Substitutions in a nanobody against a Clostridium helix-turn-helix protein

The target is a helix-turn-helix domain protein from Clostridium.

Target sequence: MIKERLNELPPLITVKEMAQVLRIERSTANEIIYRENFTIIMLKSRRTRIIKEELINWLENNTAKYKFNG

Starting nanobody, numbered sequentially along the chain: DVQLVESGGGLVQPGGSLRLSCAASGFTSNIAFMGWFRQAPGKEREFIGAIRVRWTQMYYAISERGRFTISRDNSKNTLYLQMNSLRPEDTAVYYCAALRTDGWFPNDPNDYDYWGQGTLVTVSS

Predicted structure:
Amino acid sequence: MIKERLNELPPLITVKEMAQVLRIERSTANEIIYRENFTIIMLKSRRTRIIKEELINWLENNTAKYKFNG
Amino acid sequence: DVQLVESGGGLVQPGGSLRLSCAASGFTSNIAFMGWFRQAPGKEREFIGAIRVRWTQMYYAISERGRFTISRDNSKNTLYLQMNSLRPEDTAVYYCAALRTDGWFPNDPNDYDYWGQGTLVTVSS
Repeated sequence: MIKERLNELPPLITVKEMAQVLRIERSTANEIIYRENFTIIMLKSRRTRIIKEELINWLENNTAKYKFNG
Repeated sequence: DVQLVESGGGLVQPGGSLRLSCAASGFTSNIAFMGWFRQAPGKEREFIGAIRVRWTQMYYAISERGRFTISRDNSKNTLYLQMNSLRPEDTAVYYCAALRTDGWFPNDPNDYDYWGQGTLVTVSS
């Protein structure tokens, strides 16, 4: 379910895309990104991306804590 | 009162690898970011990547994704830049820099407080 939605996304995703797939608010997605020390990819225009594979690995390690399997 | 010394530059062939080091000394306990920049002749300093020191959060310029890796020694006073698949376009002076002010975007060289003198990397056959 969540993995299927993630498979349709590119290798680098926006915070908005992360929030949409996880069905959480953007502020919550930002909190997770910084608290869990996700790698930030920077574009020259101050736009950012996160690495989809890091999100997938994090979800696999935190499924009991965060109920994202639906 | 923070001193940064880069080392490890030199001549390398295209496709090769090189590891740069940045030794930090002095009053380093309140540094928020340590980063790598480079400057080719006639160009402005270009962001490569940075580490948020307290939480080890990594930042990379999209252009260098996958080829360059930043790491920090467990002693916490040495920053590294591992460069793979080097190209002639990577020829530049490489700078280590430190930023005391925490923030959202560590990619603006004008925000950085301390700079090393740089180490030259030449990629040529």

All structures and binding effects described here come from computation, not from measurement.

The first variant is W55T, in CDR2, where the nanobody's Trp55 uses its backbone to hydrogen-bond with target Asn37. The substitution is predicted to weaken binding, so the starting design remains the parent. The variant has no dependable placement on the target. Threonine could supply the same backbone bond, so that contact does not explain the loss.

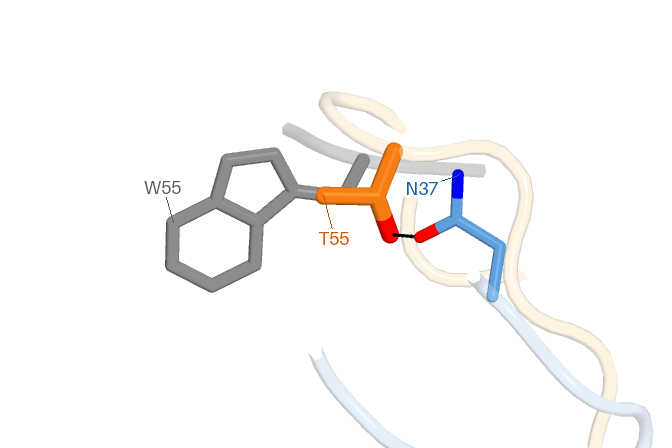
W55T beside target Asn37, with the old side chain in gray, the new one in orange and the target in blue. Each close-up shows one of several predicted models, with close polar atoms joined by dashes; the text goes by what most predictions agree on, which may be fewer bonds.

N107S changes a CDR3 asparagine that rests against Met42, on a strand of the target. Computed binding goes down sharply, and the complex is too uncertain to assign new contacts. Serine is still polar but is shorter, and may not reach the methionine.

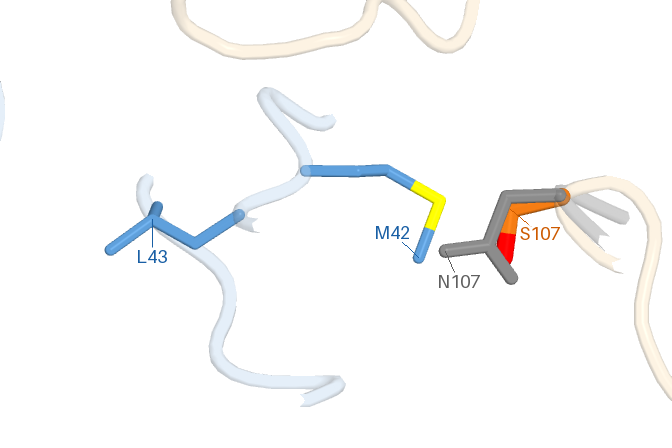
N107S overlaid on the parent's pose, with target Met42 and Leu43.

Q57L replaces a CDR2 glutamine that hydrogen-bonds to the backbone of target Ile33 and Phe38 and lies against target Tyr34 and Asn37. This variant is a much poorer predicted binder, with no settled binding position. Leucine's side chain cannot form hydrogen bonds, so the likely cost is losing those links to the target's main chain.

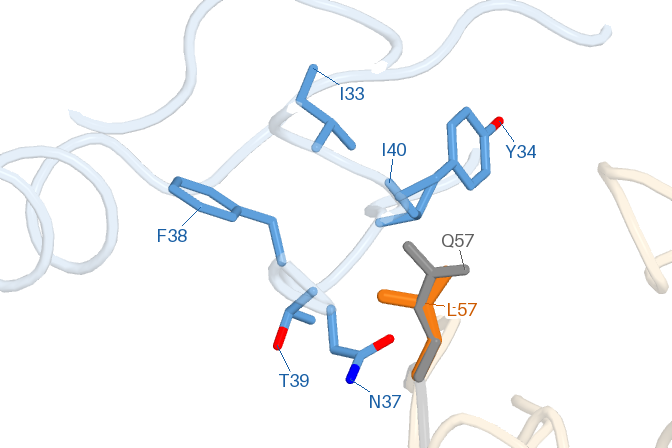
Q57L overlaid on the parent's pose, among target Ile33, Tyr34, Asn37, Phe38, Thr39 and Ile40.

Q57M puts methionine in place of the same glutamine and its bonds to the target backbone. The modelled interaction gets far weaker, and again no reliable complex emerges. Methionine is unbranched and close to glutamine in length, which suggests that the position needs the amide group and that reach alone is not enough.

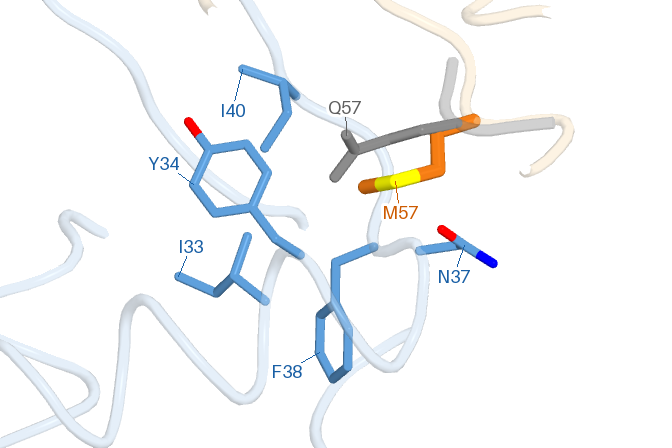
Q57M overlaid on the parent's pose, among target Ile33, Tyr34, Asn37, Phe38 and Ile40.

N107W swaps the CDR3 asparagine next to target Met42 for a large aromatic residue. The variant is predicted to bind much more weakly, and its orientation on the target is unclear. The indole may crowd the site, although bulk cannot also account for the result with serine.

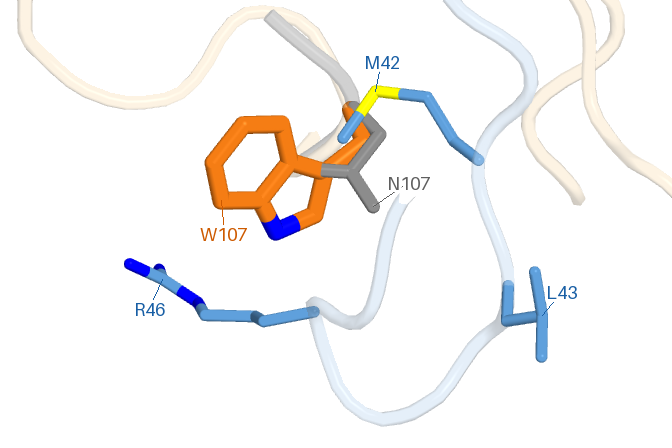
N107W overlaid on the parent's pose, near target Met42, Leu43 and Arg46.

N107V offers target Met42 a small hydrophobic neighbor instead of that asparagine. Computed binding drops steeply, leaving no trustworthy contacts to inspect. With serine, tryptophan and valine all disfavored, asparagine's particular combination of shape and polarity probably matters, perhaps in holding the CDR3 loop in position.

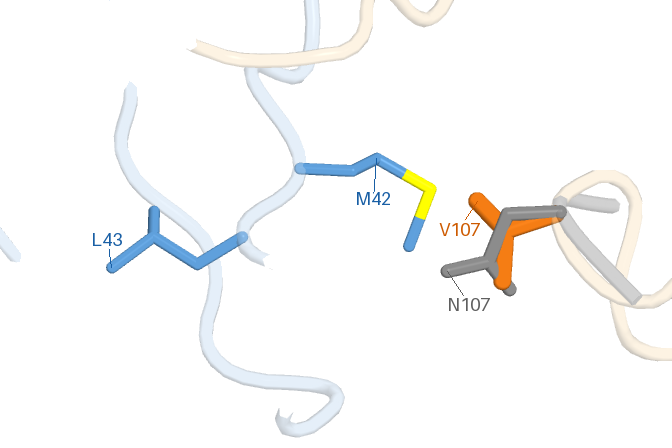
N107V overlaid on the parent's pose, beside target Met42 and Leu43.

Y59T alters the CDR2 tyrosine that lies across Ile40 and Met42 of the target strand. It is predicted to weaken binding greatly, and the nanobody cannot be placed with confidence. These two target side chains project from the same face of the strand, and threonine is probably too short to cover them as a ring does.

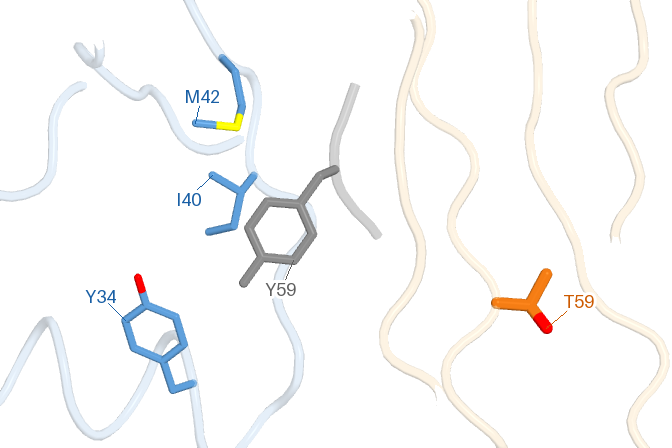
Y59T overlaid on the parent's pose, with target Tyr34, Ile40 and Met42.

Y59L exchanges that ring over target Ile40 and Met42 for an aliphatic side chain. The result is a far poorer predicted binder without a well-defined complex. Hydrophobic character alone seems insufficient here, and tyrosine's length or broad, flat face may be what fits.

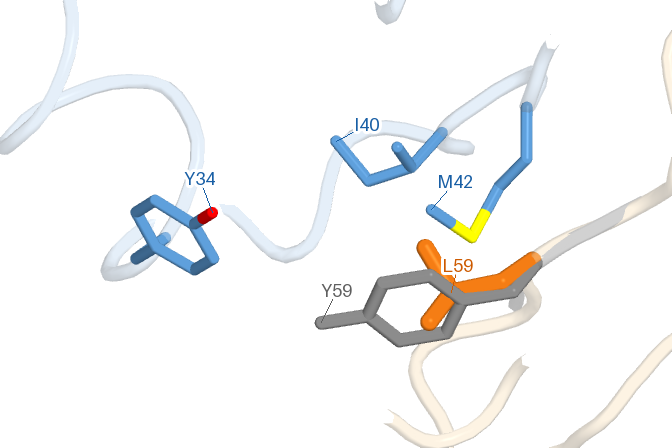
Y59L overlaid on the parent's pose, with target Tyr34, Ile40 and Met42.

W104D replaces a CDR3 tryptophan that leans on Tyr34, in a target helix. Computed binding goes up, and this variant becomes the parent. The new Asp104 hydrogen-bonds to target Tyr34, while the nanobody's Phe105 loses its contact with target Thr48. A carboxylate is a natural partner for a tyrosine hydroxyl, but the gain could equally come from removing a bulky ring.

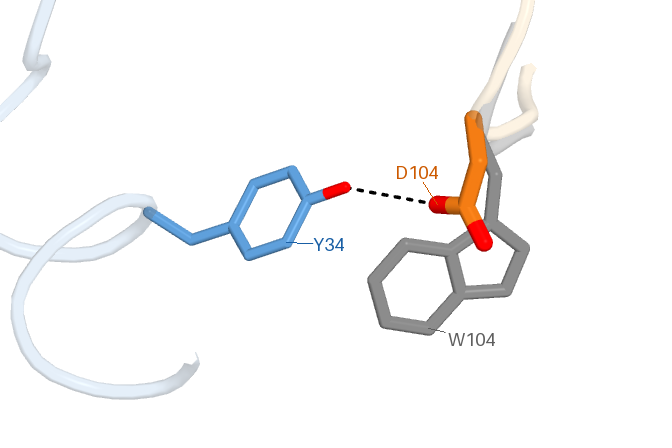
W104D next to target Tyr34.

W55T is now made on the parent carrying W104D, again replacing the CDR2 tryptophan whose backbone bonds to target Asn37. Here it is predicted to strengthen binding, and W55T+W104D becomes the parent. Thr55 keeps the backbone bond, so the contacts offer no clear reason for the gain. The same substitution is unfavorable in the starting design, which suggests that its effect depends on the residue at nanobody position 104.

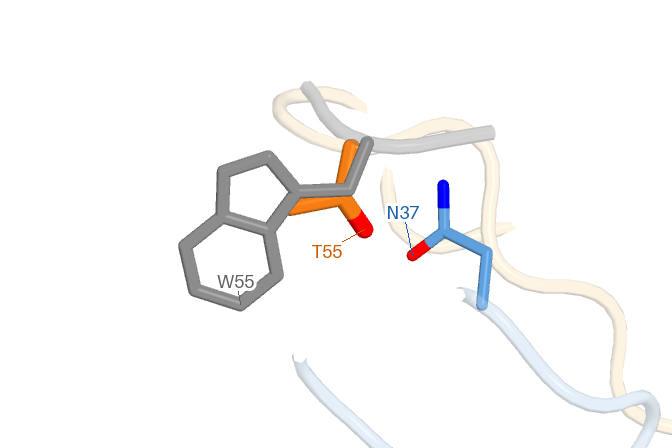
W55T in the design carrying W104D, beside target Asn37.

F105S changes the CDR3 phenylalanine that sits against target Met42 and Arg46. The modelled interaction becomes much weaker, with no convincing bound arrangement. A phenyl ring can cover both a methionine and the long side chain of an arginine, and serine presumably leaves that surface bare.

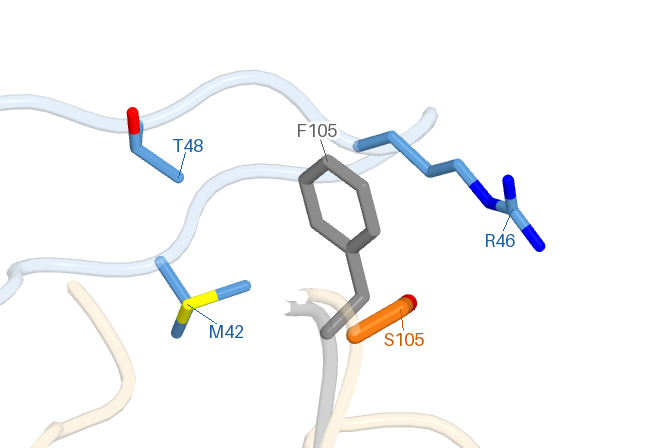
F105S overlaid on the parent's pose, with target Met42, Arg46 and Thr48.

Y59V places valine where the CDR2 tyrosine spans target Ile40 and Met42. This variant is predicted to bind far more weakly than the parent, and its contacts are uncertain. Valine joins threonine and leucine in suggesting that shorter, branched side chains cannot stand in for the ring.

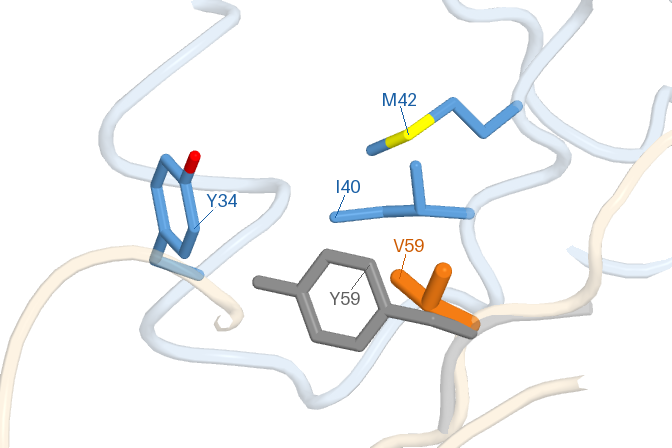
Y59V with target Tyr34, Ile40 and Met42.

M58L changes a CDR2 methionine whose backbone pairs with that of target Ile40. Computed binding is essentially unchanged, and the parent keeps methionine. Leu58 makes the same main-chain hydrogen bond, which is probably why a similar side chain is tolerated.

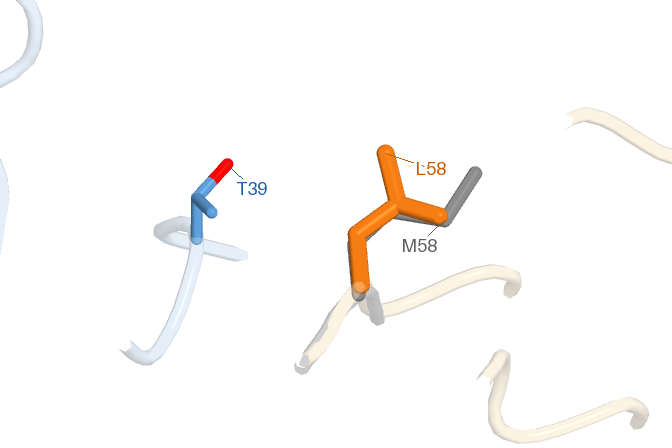
M58L near target Thr39.

R52Q removes the charge of a CDR2 arginine that only grazes target Tyr34. It is predicted to weaken binding severely, and no clear binding mode remains. So slight a contact does not explain the loss. The arginine may support the nanobody's own loops or contribute through its charge.

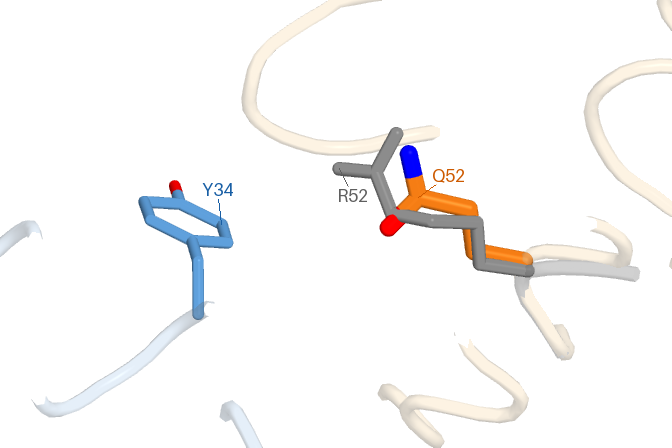
R52Q overlaid on the parent's pose, near target Tyr34.

D104P replaces the CDR3 aspartate, which in the current parent makes only marginal contact with target Tyr34. The modelled interaction stays about as strong, and aspartate is retained. Pro104 has no consistent contact with the target. This suggests that the earlier gain owes more to removing tryptophan than to adding a hydrogen bond.

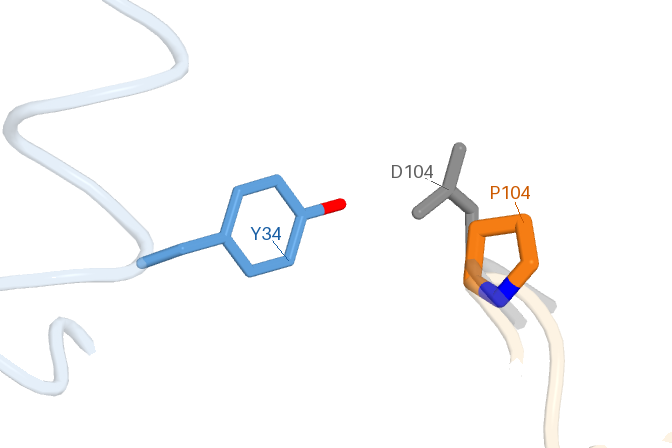
D104P near target Tyr34.

D104L turns the same aspartate, at the fringe of target Tyr34, into a hydrophobic residue. Computed binding falls a long way. Leu104 also just brushes the tyrosine, so the contacts do not account for the difference. One possibility is that the loop accommodates compact residues such as aspartate and proline more easily than bulkier ones.

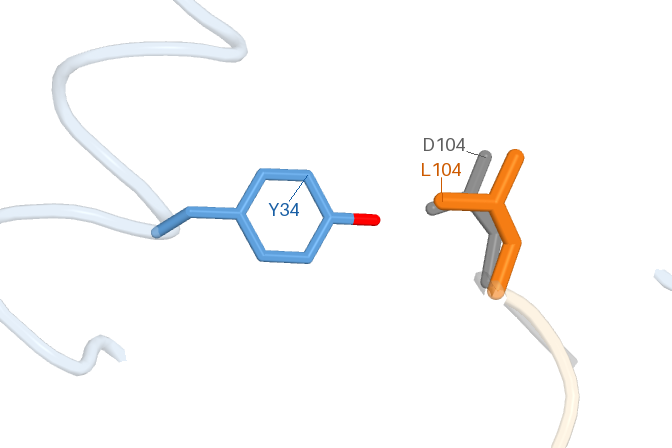
D104L near target Tyr34.

D104K reverses the charge of that aspartate, with its light contact to target Tyr34. The variant is a much poorer predicted binder. The nanobody shifts on the target, and the backbone of its Lys104 hydrogen-bonds to target Tyr34. In the framework, Glu46 gains packing and a salt bridge with target Lys44, and Phe47 pairs its backbone with that of the same lysine. Meanwhile, nanobody Thr55 loses its bond to target Asn37, and nanobody Gln57 loses both its bond to target Ile33 and its packing against Asn37. The long, positive side chain appears to favor a different placement, whose new contacts do not make up for those lost in CDR2.

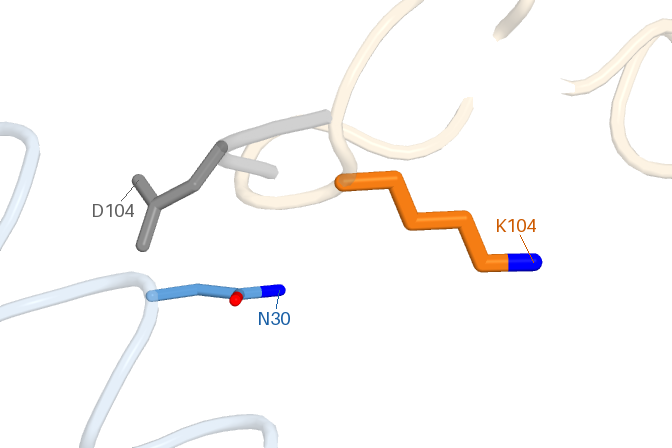
D104K with the parent overlaid on the variant's pose, near target Asn30.

The best design in the series is W55T+W104D. It is predicted to bind far more tightly than the starting nanobody, and its interface is modelled with moderate confidence.

Final sequence: DVQLVESGGGLVQPGGSLRLSCAASGFTSNIAFMGWFRQAPGKEREFIGAIRVRTTQMYYAISERGRFTISRDNSKNTLYLQMNSLRPEDTAVYYCAALRTDGDFPNDPNDYDYWGQGTLVTVSS

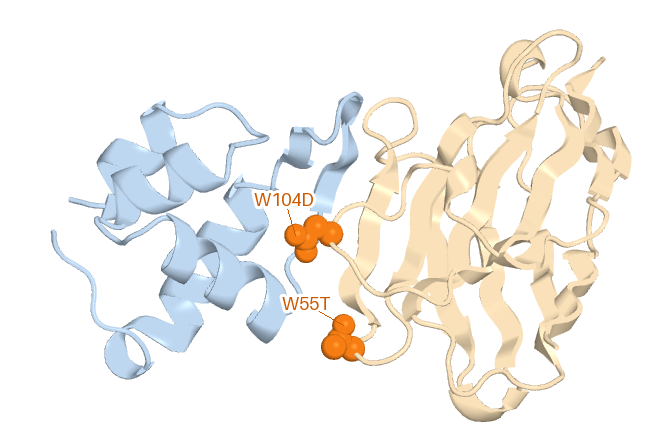
The whole final complex, with the target in pale blue, the nanobody in pale orange and the W55T and W104D side chains as orange spheres.

The predictions favor a binder that pairs its backbone with the target strand running from Ile40 to Leu43 and covers that strand's hydrophobic side chains. Nanobody Met58, Tyr60 and Ile62 supply the main-chain bonds. Target Met42 is surrounded by nanobody Phe47, Tyr59, Phe105 and Asn107, while nanobody Ile62 and Arg65 lie against target Leu12 and Ile41. The framework residues among these are not varied, so their importance is inferred from the structure alone.

Among the nanobody side chains tested, the predictions favor glutamine at 57 for bonding to the target backbone, the aromatic rings of tyrosine at 59 and phenylalanine at 105, asparagine at 107 and arginine at 52. Position 104 does best with a compact aspartate or proline, and threonine is preferred at 55 once Asp104 is present. Position 58 accepts methionine or leucine.

The predictions argue against nonpolar replacements at 57, smaller nonaromatic residues at 59 or 105, and tryptophan, leucine or lysine at 104. They also disfavor serine, valine or tryptophan at 107 and glutamine at 52, two positions where a modest contact with the target conceals a large effect on computed binding.